The target was a DUF721 domain-containing protein from Candidatus Marinimicrobia, possibly just one domain of it: MMKSIKGPLTALLTRLTGPRALIEHEAFHKWREVVGEKIAAVTEPEKIVSGVLYVRVRDHVWRNELMMMSGELVERYRSLMGETVVKKIKFI

The starting binder was an antibody Fv: VH: EVQLVESGGGLVQPGGSLRLSCAASGFSLINIDMSWVRQAPGKGLEWVASIDGRLGTTDYADSVKGRFTISADTSKNTAYLQMNSLRAEDTAVYYCARDRPFTNVFDLWGQGTLVTVSS VL: DIQMTQSPSSLSASVGDRVTITCRASQDILFYLAWYQQKPGKAPKLLIYSAKFLYSGVPSRFSGSGSGTDFTLTISSLQPEDFATYYCQQDKRFPLTFGQGTKVEIK

This is the structural model for those sequences.
């Protein structure tokens, strides 16, 4: 049985990799619902890497305001999806 | 000092018209959302109208839709509520309010102006 | 339309009491909820936004909690200046709607 470690390891890696990718894809897709129409209108989520959601700001006059709100927006994600999905939001 | 000051309230007959003004000081209305909220004597708060300061789009409560018009003039730093075809049930204190950025949550309120619609 | 229902409609309390006010939305509003305080003859003042975040200058004895449809405003130790009417308000979608208010009175 110890020589069949590829099966359990593969299953573990699949569980860790697959569920994470699906959850991050869901988080990316839920941007508008989480932040509301007004923020969504001036932003576009670009990528999520290791729990950091990178969001492009279309109207740079609001960049500092959005940066100050980032903690609130992370808490909205946490309330909706759980603590480990979106850990930080960076506005680019 | 940051404040909002309403004016233009008063006594008006049913079917009449009135224009409320909301002068902002200490901040600019440019790209700022503004709203009107009313409170009938002894009653709770009722949202009336909002204007998006960036897009100029407006939203109205069903009870005032087609009769009231919200607008803003950034050159005068003033928001307005034009009220037409007034009814007795429009009697209230009218507050103007600043919407917190990216929300419809009101972080600054005027002291209100009373509108009385009575024969 | 999203109906907001507050409970209780009124309550009597003493200075130092812990006061809890609830607000229920007729639909899921996630965290799009604010709390206001209004004293007689005065405009409302914002206390809590996004369900649980304390607005600038508001004393830390105020706190908000909840998400979805059930929300709570708590005053941990009531002070003389806290006797007022409290309103919840949703900003998830238009029309914006307020609860009917909760009056907190001196016992």
């Amino acid at each position: 049985m110890m020589k069949s470690i590829k099966g359990p390891l593969t299953a573990l890696l699949t569980r860790l990799t697959g569920p994470r990718a699906l959850i991050e894809h869901e988080a990316f897709h839920k941007w508008r619902e989480v932040v509301g129409e007004k923020i969504a209108a001036v932003t576009e989520p670009e990528k999520i890497v290791s729990g950091v959601l990178y969001v492009r700001v279309r109207d740079h006059v609001w960049r500092n305001e959005l940066m100050m709100m980032s903690g609130e927006l992370v808490e909205r994600y946490r309330s909706l999806m759980g603590e480990t999905v979106v850990k930080k939001i960076k506005f680019i | 000092e940051v404040q909002l000051v309403e004016s233009g309230g008063g006594l008006v007959q049913p079917g009449g018209s009135l224009r409320l003004s909301c002068a902002a000081s200490g901040f600019s209305l440019i790209n700022i959302d503004m709203s009107w909220v009313r409170q009938a004597p002894g009653k709770g708060l009722e949202w009336v109208a909002s204007i998006d300061g960036r897009l100029g789009t407006t939203d109205y409560a069903d009870s005032v839709k087609g009769r009231f018009t919200i607008s803003a003039d950034t050159s005068k730093n003033t928001a307005y509520l034009q009220m037409n075809s007034l009814r007795a049930e429009d009697t209230a204190v009218y507050y103007c309010a600043r919407d917190r950025p990216f929300t419809n949550v009101f972080d600054l309120w005027g002291q209100g102006t009373l509108v009385t619609v009575s024969s | 339309d999203i109906q907001m229902t507050q409970s209780p409609s009124s309550l009597s309390a003493s200075v130092g009491d812990r006061v809890t006010i609830t607000c229920r939305a007729s639909q899921d509003i996630l965290f799009y909820l604010a709390w206001y305080q209004q004293k007689p003859g005065k405009a409302p003042k914002l206390l809590i936004y996004s369900a649980k975040f304390l607005y600038s200058g508001v004393p830390s004895r105020f706190s908000g909690s909840g998400s979805g449809t059930d929300f709570t405003l708590t005053i941990s130790s009531l002070q003389p200046e806290d006797f007022a009417t409290y309103y919840c308000q949703q900003d998830k979608r238009f029309p914006l709607t307020f609860g009917q208010g909760t009056k907190v009175e001196i016992k």

The site was mostly helical. It combined hydrophobic residues, including Ile39, Val42, Trp62 and Leu66, with charged ones such as Lys38, Glu65, Glu72, Glu75 and Arg76, and took in the stretch from Glu33 to Gly36. Binder residues carry H: or L: for the heavy or light chain, target residues have no prefix, and numbering runs sequentially along each chain. Every structure and binding outcome here came from computation, with nothing measured.

## Candidate 1

The swaps were H:F102M + L:F53Y. H:Phe102, in CDR-H3, had nestled among Lys38, Ile39, Val42, Trp62, Glu65 and Leu66, while L:Phe53, in CDR-L2, lay against Glu72 and Glu75.

In summary, the pair was a large predicted setback. No reliable pose emerged. Flexible methionine may have filled the hydrophobic patch less well than a flat ring, but the tyrosine could also have contributed.

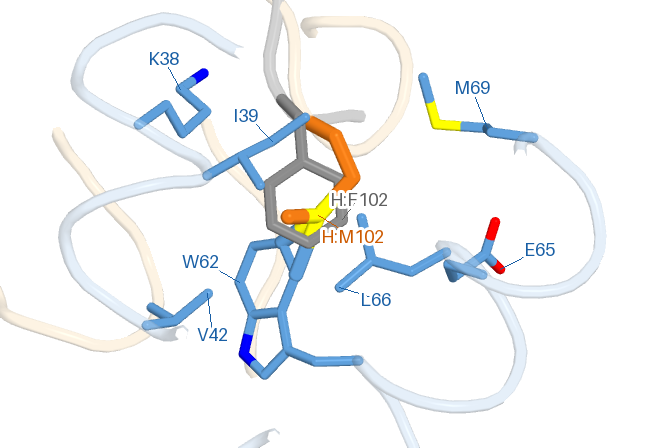
H:F102M is shown near Ile39, Val42, Trp62 and Leu66, with the old side chain gray, the new one orange and target residues blue. The close-ups each come from a single predicted structure, whose polar contacts are dashed; a bond that most other predictions lack is treated as absent in the text.

## Candidate 2

This candidate combined H:N31F + H:R54P + L:F31S + L:D91E. H:Asn31 had touched Trp62, H:Arg54 had grazed Ala41, Val42 and Asp59, and L:Phe31 had rested on Val34 and Arg76. L:Asp91 had no steady partner.

The computed verdict was strongly detrimental, and the binder could not be placed with confidence. Proline might have distorted CDR-H2, or serine removed useful packing, but the swaps could not be separated.

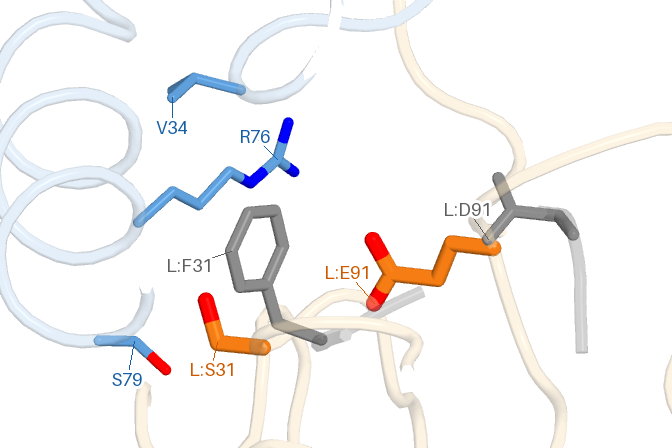
L:F31S and L:D91E are shown with Val34, Arg76 and Ser79.

## Candidate 3

In H:F102Y + L:S50R, the first swap added a hydroxyl to the ring in the hydrophobic patch. The second replaced L:Ser50, which had hydrogen-bonded to Glu72 and Arg76.

Predicted affinity fell sharply relative to the parent sequence, with no trustworthy pose. Burying a hydroxyl can be costly, and a long arginine might have crowded or repelled Arg76. Either could account for the loss.

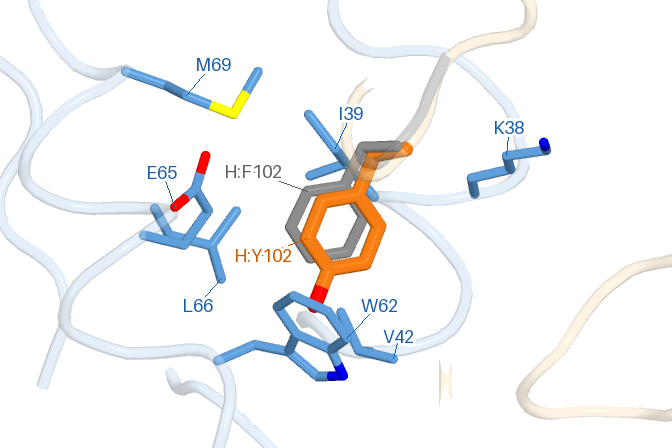
H:F102Y, laid onto the parent's pose, is shown with Ile39, Val42, Trp62 and Leu66.

## Candidate 4

Next came H:R54L + H:F102K + L:S50E + L:F53N. These replaced the arginine skimming Ala41, Val42 and Asp59, the ring in the hydrophobic patch, the serine bonded to Glu72 and Arg76, and the ring against Glu72 and Glu75.

With the parent sequence as reference, modelled affinity decreased steeply. The bound arrangement was too uncertain to read. Plausible liabilities included a lysine charge among hydrophobic residues and a glutamate facing Glu72.

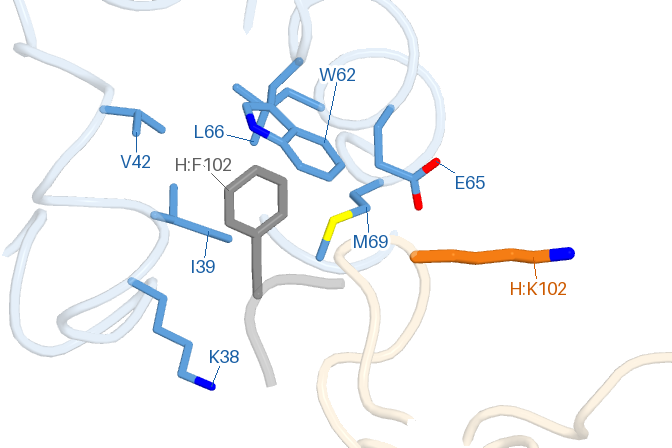
H:F102K, overlaid on the parent's pose, is shown with Lys38, Ile39, Val42, Trp62 and Leu66.

## Candidate 5

H:N31F was tried alone, replacing the CDR-H1 asparagine that leaned on Trp62.

This amounted to a neutral change in predicted binding. The new ring reached Val61 as well as Trp62, so the position apparently had room, though the extra contact brought no clear gain. The swap was not retained.

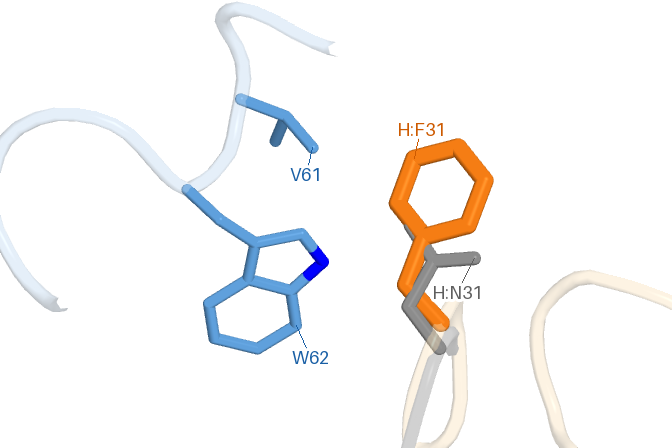
H:N31F is shown beside Val61 and Trp62.

## Candidate 6

H:L29P + H:N31F paired the same swap beside Trp62 with one at H:Leu29, which had no steady target contact.

The computed verdict was beneficial, and this became the parent sequence. H:Phe31 packed on Trp62, while H:Pro29 stayed off the target. Elsewhere, H:Arg54 gained a salt bridge with Glu65 and H:Leu55 met Lys38. The H:Asp33 bridge to Lys38 was lost, as were contacts from H:Pro101 to Trp62 and H:Phe102 to Glu65.

Since H:N31F alone had been neutral, the proline seemed to matter, by itself or with the new ring, perhaps by reshaping CDR-H1.

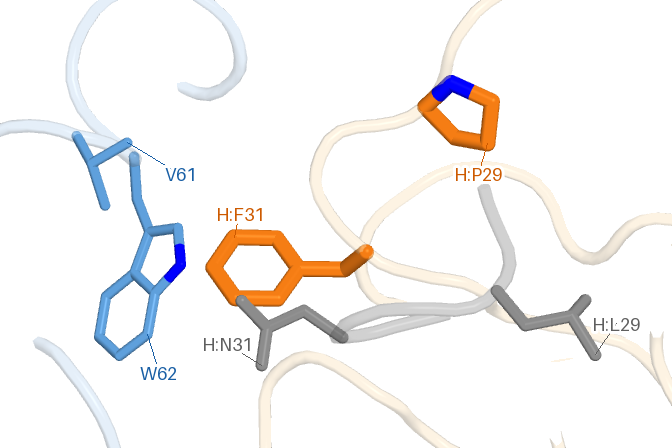
H:N31F and H:L29P are shown with Val61 and Trp62.

## Candidate 7

The swaps were H:P101L + L:S50G. H:Pro101 had sat against Glu65, and L:Ser50 had hydrogen-bonded to Glu72 and Arg76.

Against the parent sequence, expected affinity fell. H:Leu101 touched Trp62 and Glu65, but L:Gly50 held no steady contact. Salt bridges from H:Asp52 to Lys38 and H:Arg54 to Glu65 also disappeared, along with H:Leu55 packing on Lys38. Losing the serine hydroxyl, loosening CDR-H3, or both may have been responsible.

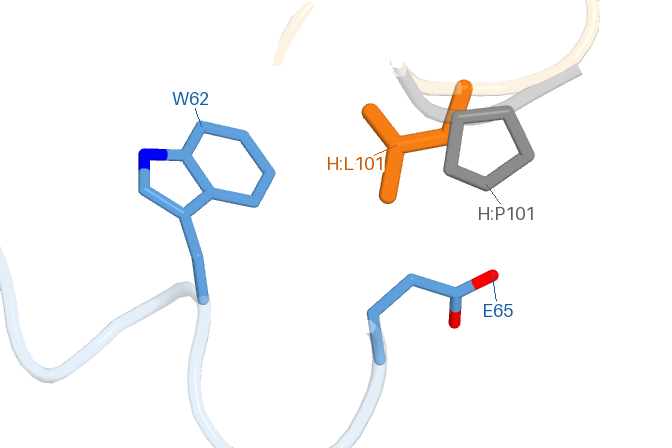
H:P101L is shown with Trp62 and Glu65.

## Candidate 8

H:R100Q + H:F102L altered CDR-H3, where H:Arg100 had formed a salt bridge with Glu72 and H:Phe102 occupied the hydrophobic patch.

Predicted affinity decreased greatly from that of the parent sequence, and no dependable pose was found. Glutamine lacked the charge to pair with Glu72 and leucine offered less surface, but their shares were unresolved.

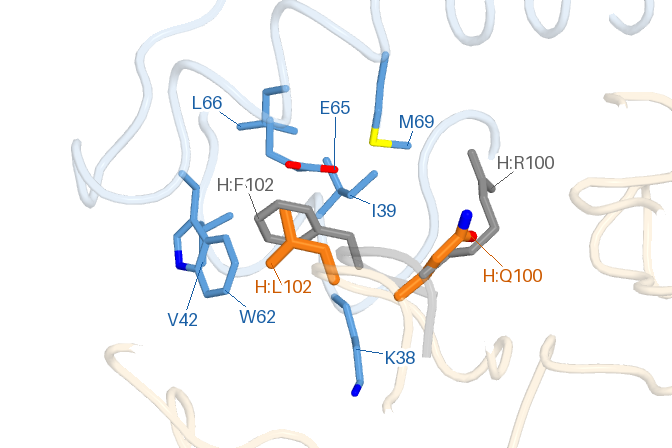
H:F102L and H:R100Q are shown with Ile39, Val42, Trp62, Glu65 and Leu66.

## Candidate 9

H:T57S removed a methyl group from a CDR-H2 residue with no steady target contact.

The prediction came out neutral. Serine also stayed clear of the target, which probably explained the indifference, and the parent sequence stood.

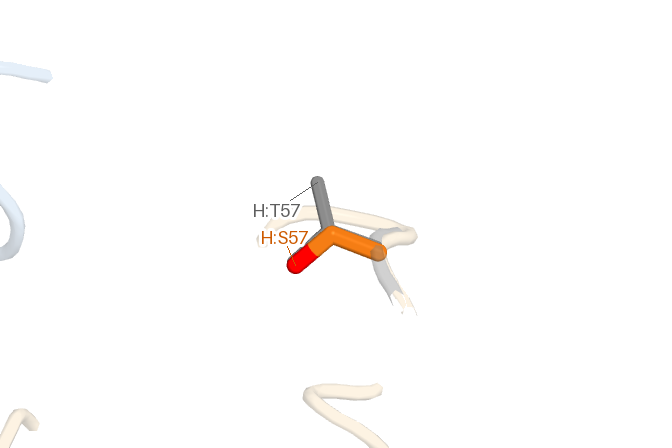
H:T57S is shown with no target residue close enough to draw.

## Candidate 10

H:F102L on its own replaced the ring packed against Lys38, Ile39, Val42, Trp62 and Leu66.

The modelled verdict was severely detrimental, again without a credible pose. This time the loss belonged to a single swap. Leucine is hydrophobic too, so the patch probably needed phenylalanine's size and flat shape. That reading also fitted the methionine and lysine candidates, while tyrosine would have brought an extra polar group.

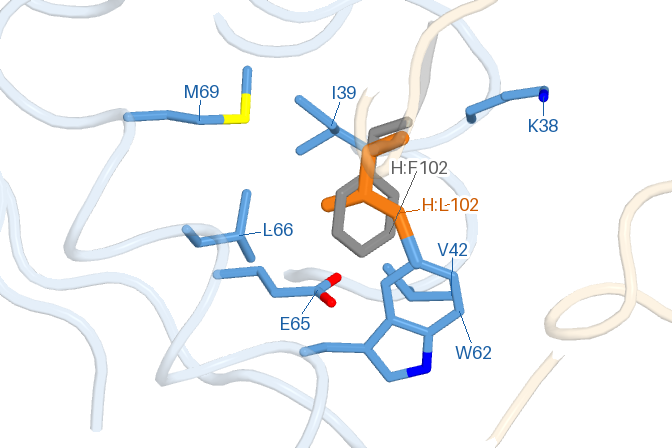
H:F102L is shown among Lys38, Ile39, Val42, Trp62 and Leu66.

## Candidate 11

This candidate carried H:D52S + H:V105S + L:F31S + L:Y32W. H:Asp52 had paired with Lys38, and H:Val105 had no steady contact. In CDR-L1, L:Phe31 had packed on Val34 and Arg76, while L:Tyr32 touched Gly36 and hydrogen-bonded to the backbone of Glu33, Val34 and Gly36.

Computed affinity fell relative to the parent sequence. Both heavy-chain serines stayed off the target, L:Ser31 only brushed Arg76, and L:Trp32 packed on Val35, Gly36 and Arg76. The unreplaced salt bridge, thinner packing at L:Ser31 or tryptophan's bulk could each have contributed.

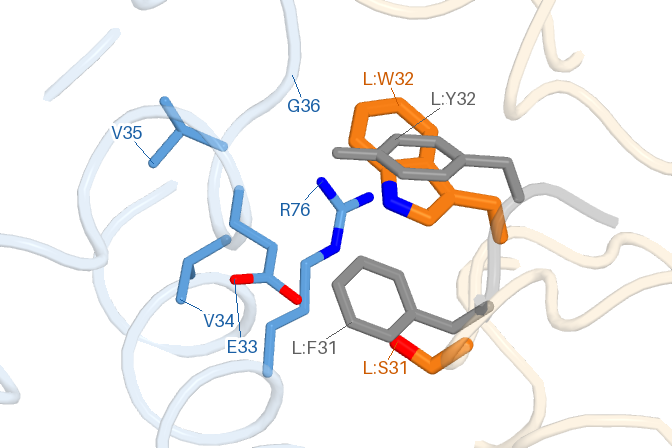
L:Y32W and L:F31S are shown with Glu33 through Gly36 and Arg76.

## Candidate 12

L:Y32F removed the hydroxyl from the tyrosine that had bonded to the Glu33, Val34 and Gly36 backbone.

Predicted affinity increased, making this the new parent sequence. L:Phe32 packed on Val35 and Gly36 without those hydrogen bonds. Such bonds have to repay the cost of stripping water from both partners, so a plain ring may simply have sat more comfortably here.

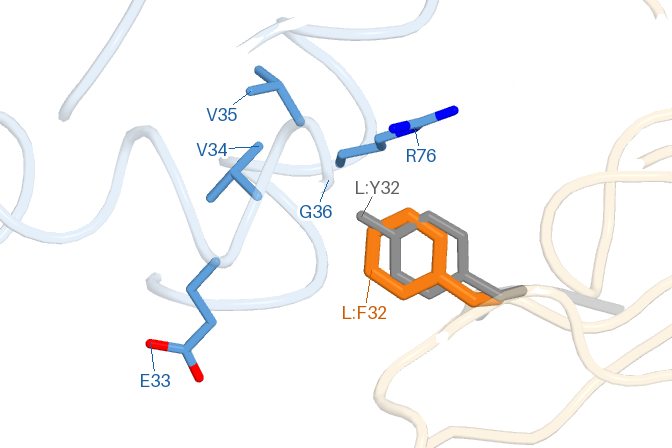
L:Y32F is shown with Glu33 through Gly36 and Arg76.

## Candidate 13

H:T57S was tried on the updated parent, where H:Thr57 still lacked a steady partner.

The result was again a neutral prediction. Serine made no lasting contact either, consistent with a position outside the interface, and it was not kept.

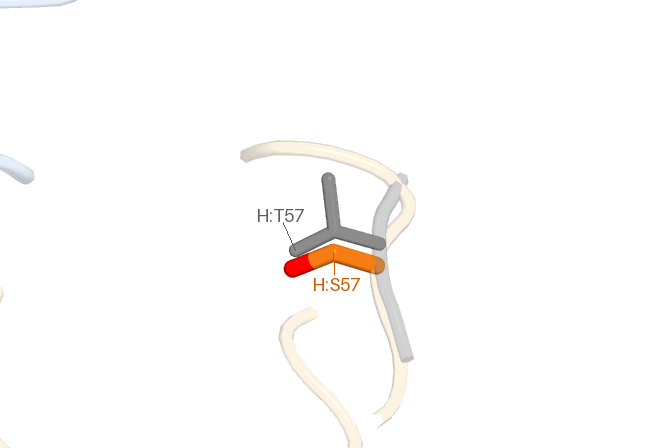
H:T57S is shown without any target residue in drawing range.

## Candidate 14

The swaps were H:D52S + H:R54I + H:D99E + L:F31E. H:Asp52 had bridged to Lys38 and H:Arg54 to Glu65. H:Asp99 had no steady contact, and L:Phe31 lay on Val34 and Arg76.

The computed verdict was beneficial, and all four passed into the parent sequence. H:Ser52 only grazed Lys38, but H:Glu99 formed a salt bridge with it and H:Ile54 packed against it. L:Glu31 rested on Arg76 and hydrogen-bonded to Ser79. The model also gained H:Ile30 packing on Trp62, plus salt bridges from H:Asp33 to Lys38 and H:Arg100 to Glu72.

Glutamate's longer reach may have let H:Glu99 take over the pairing with Lys38, while isoleucine covered the lysine's hydrocarbon stem. No single swap could be credited.

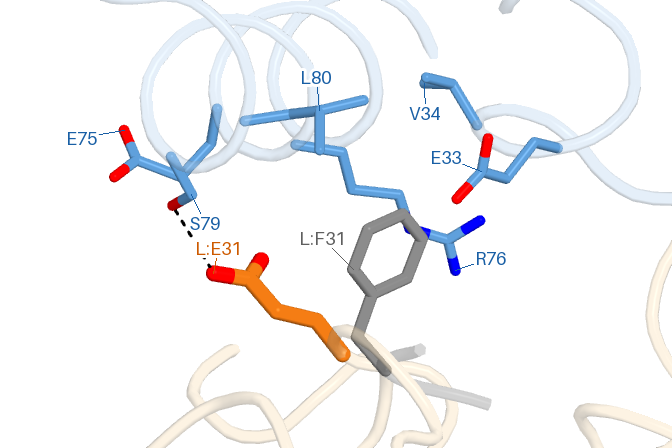
L:F31E is shown with Val34, Arg76, Ser79 and nearby target residues.

## Candidate 15

H:T57S + L:L30S changed the non-contacting threonine and the CDR-L1 leucine that had packed on Glu33.

Expected affinity fell below that of the parent sequence. H:Ser57 remained off the target, and L:Ser30 barely reached Glu33 and Leu80. Given the earlier neutral results for H:T57S, the lost leucine packing was the likelier cause.

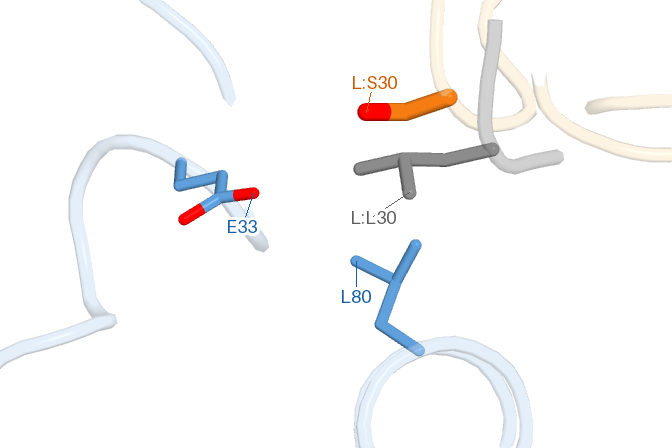
L:L30S is shown with Glu33 and Leu80.

## Candidate 16

L:L30S alone shortened the side chain resting on Glu33.

Modelled affinity decreased compared with the parent sequence. Serine kept no steady contact, and this swap was enough by itself to cause a loss. Leucine had probably covered the nonpolar part of Glu33, which serine was too short to do.

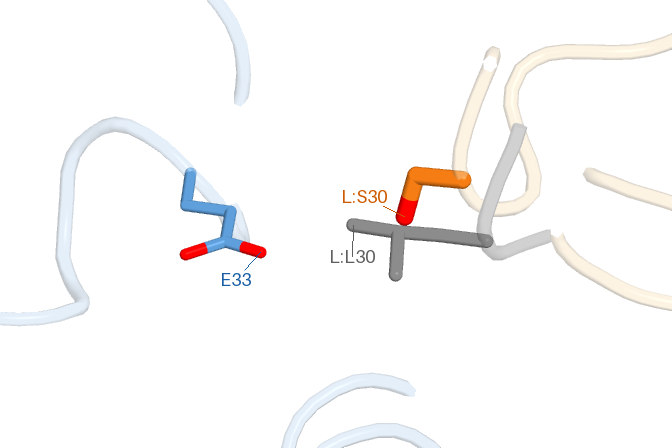
L:L30S is shown beside Glu33.

## Candidate 17

H:I30G + L:L30S replaced the isoleucine against Trp62 and the leucine against Glu33.

Together they were a predicted setback. Neither new residue held on to the target. Glycine gave up the Trp62 packing, but because L:L30S was already unfavorable, any added cost was unclear.

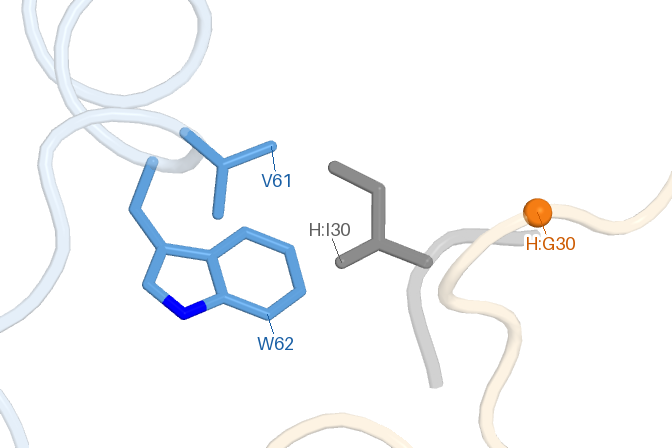
H:I30G is shown with Val61 and Trp62.

## Candidate 18

The swaps were H:D33N + H:P101R. H:Asp33 had formed a salt bridge with Lys38, and H:Pro101 had packed on Glu65.

The computed verdict was heavily detrimental. H:Asn33 scarcely touched Lys38, while H:Arg101 spread over Glu65, Met68 and Met69. L:Glu31 gained packing on Ser79, but H:Ile30 left Trp62. The missing charge, a CDR-H3 freed of its proline, or both may have outweighed the added contacts.

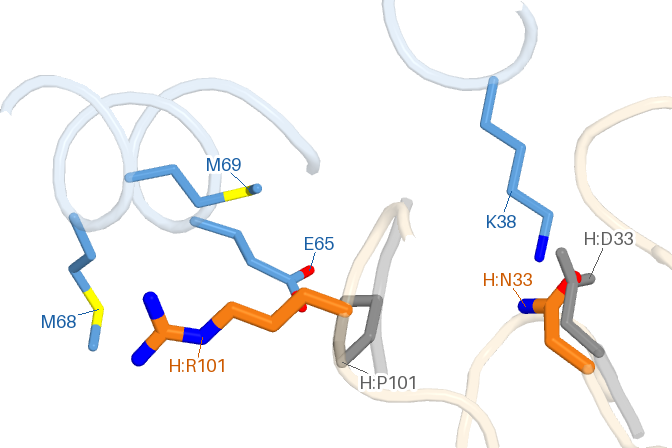
H:P101R and H:D33N are shown with Lys38, Glu65, Met68 and Met69.

## The overall best

Candidate 14 finished best, carrying H:L29P + H:N31F + H:D52S + H:R54I + H:D99E + L:F31E + L:Y32F. Its predicted binding was far better than that of the starting design, though the modelled interface was only moderately confident.

Its sequence was: VH: EVQLVESGGGLVQPGGSLRLSCAASGFSPIFIDMSWVRQAPGKGLEWVASISGILGTTDYADSVKGRFTISADTSKNTAYLQMNSLRAEDTAVYYCARERPFTNVFDLWGQGTLVTVSS VL: DIQMTQSPSSLSASVGDRVTITCRASQDILEFLAWYQQKPGKAPKLLIYSAKFLYSGVPSRFSGSGSGTDFTLTISSLQPEDFATYYCQQDKRFPLTFGQGTKVEIK

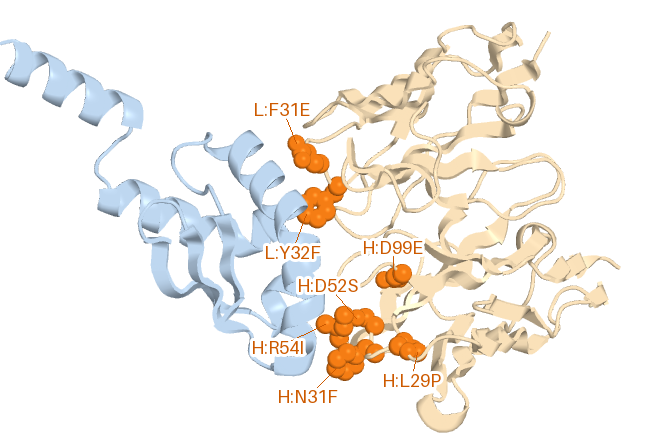
The final complex is shown with the target pale blue, the binder pale orange and side chains that differ from the start as orange spheres.

## What this target wanted

Above all, the predictions favored keeping H:Phe102 in the patch formed by Ile39, Val42, Trp62, Leu66 and Met69. Beside it, the best model surrounded Lys38 with acids at H:Asp33 and H:Glu99, hydrophobic packing from H:Ile54 and H:Leu55, and a backbone hydrogen bond from H:Thr103. H:Ile30 and H:Phe31 covered Trp62, H:Arg100 paired with Glu72, and H:Pro29 seemed to help indirectly.

On the light chain, single swaps favored leucine over serine at L:30 and phenylalanine over tyrosine at L:32. The best model also placed L:Glu31 by Arg76 and Ser79, and the small, polar L:Ser50 between Glu72 and Arg76. L:Tyr49 and L:Phe53 packed on Glu72, while L:Lys52 paired with Glu75, albeit near the like charge of Arg78.

The predictions argued most clearly against replacing H:Phe102 or trimming L:Leu30. Replacing H:Pro101 or L:Ser50, or neutralizing H:Asp33 or H:Arg100, also looked risky, although those swaps were only tried in combination.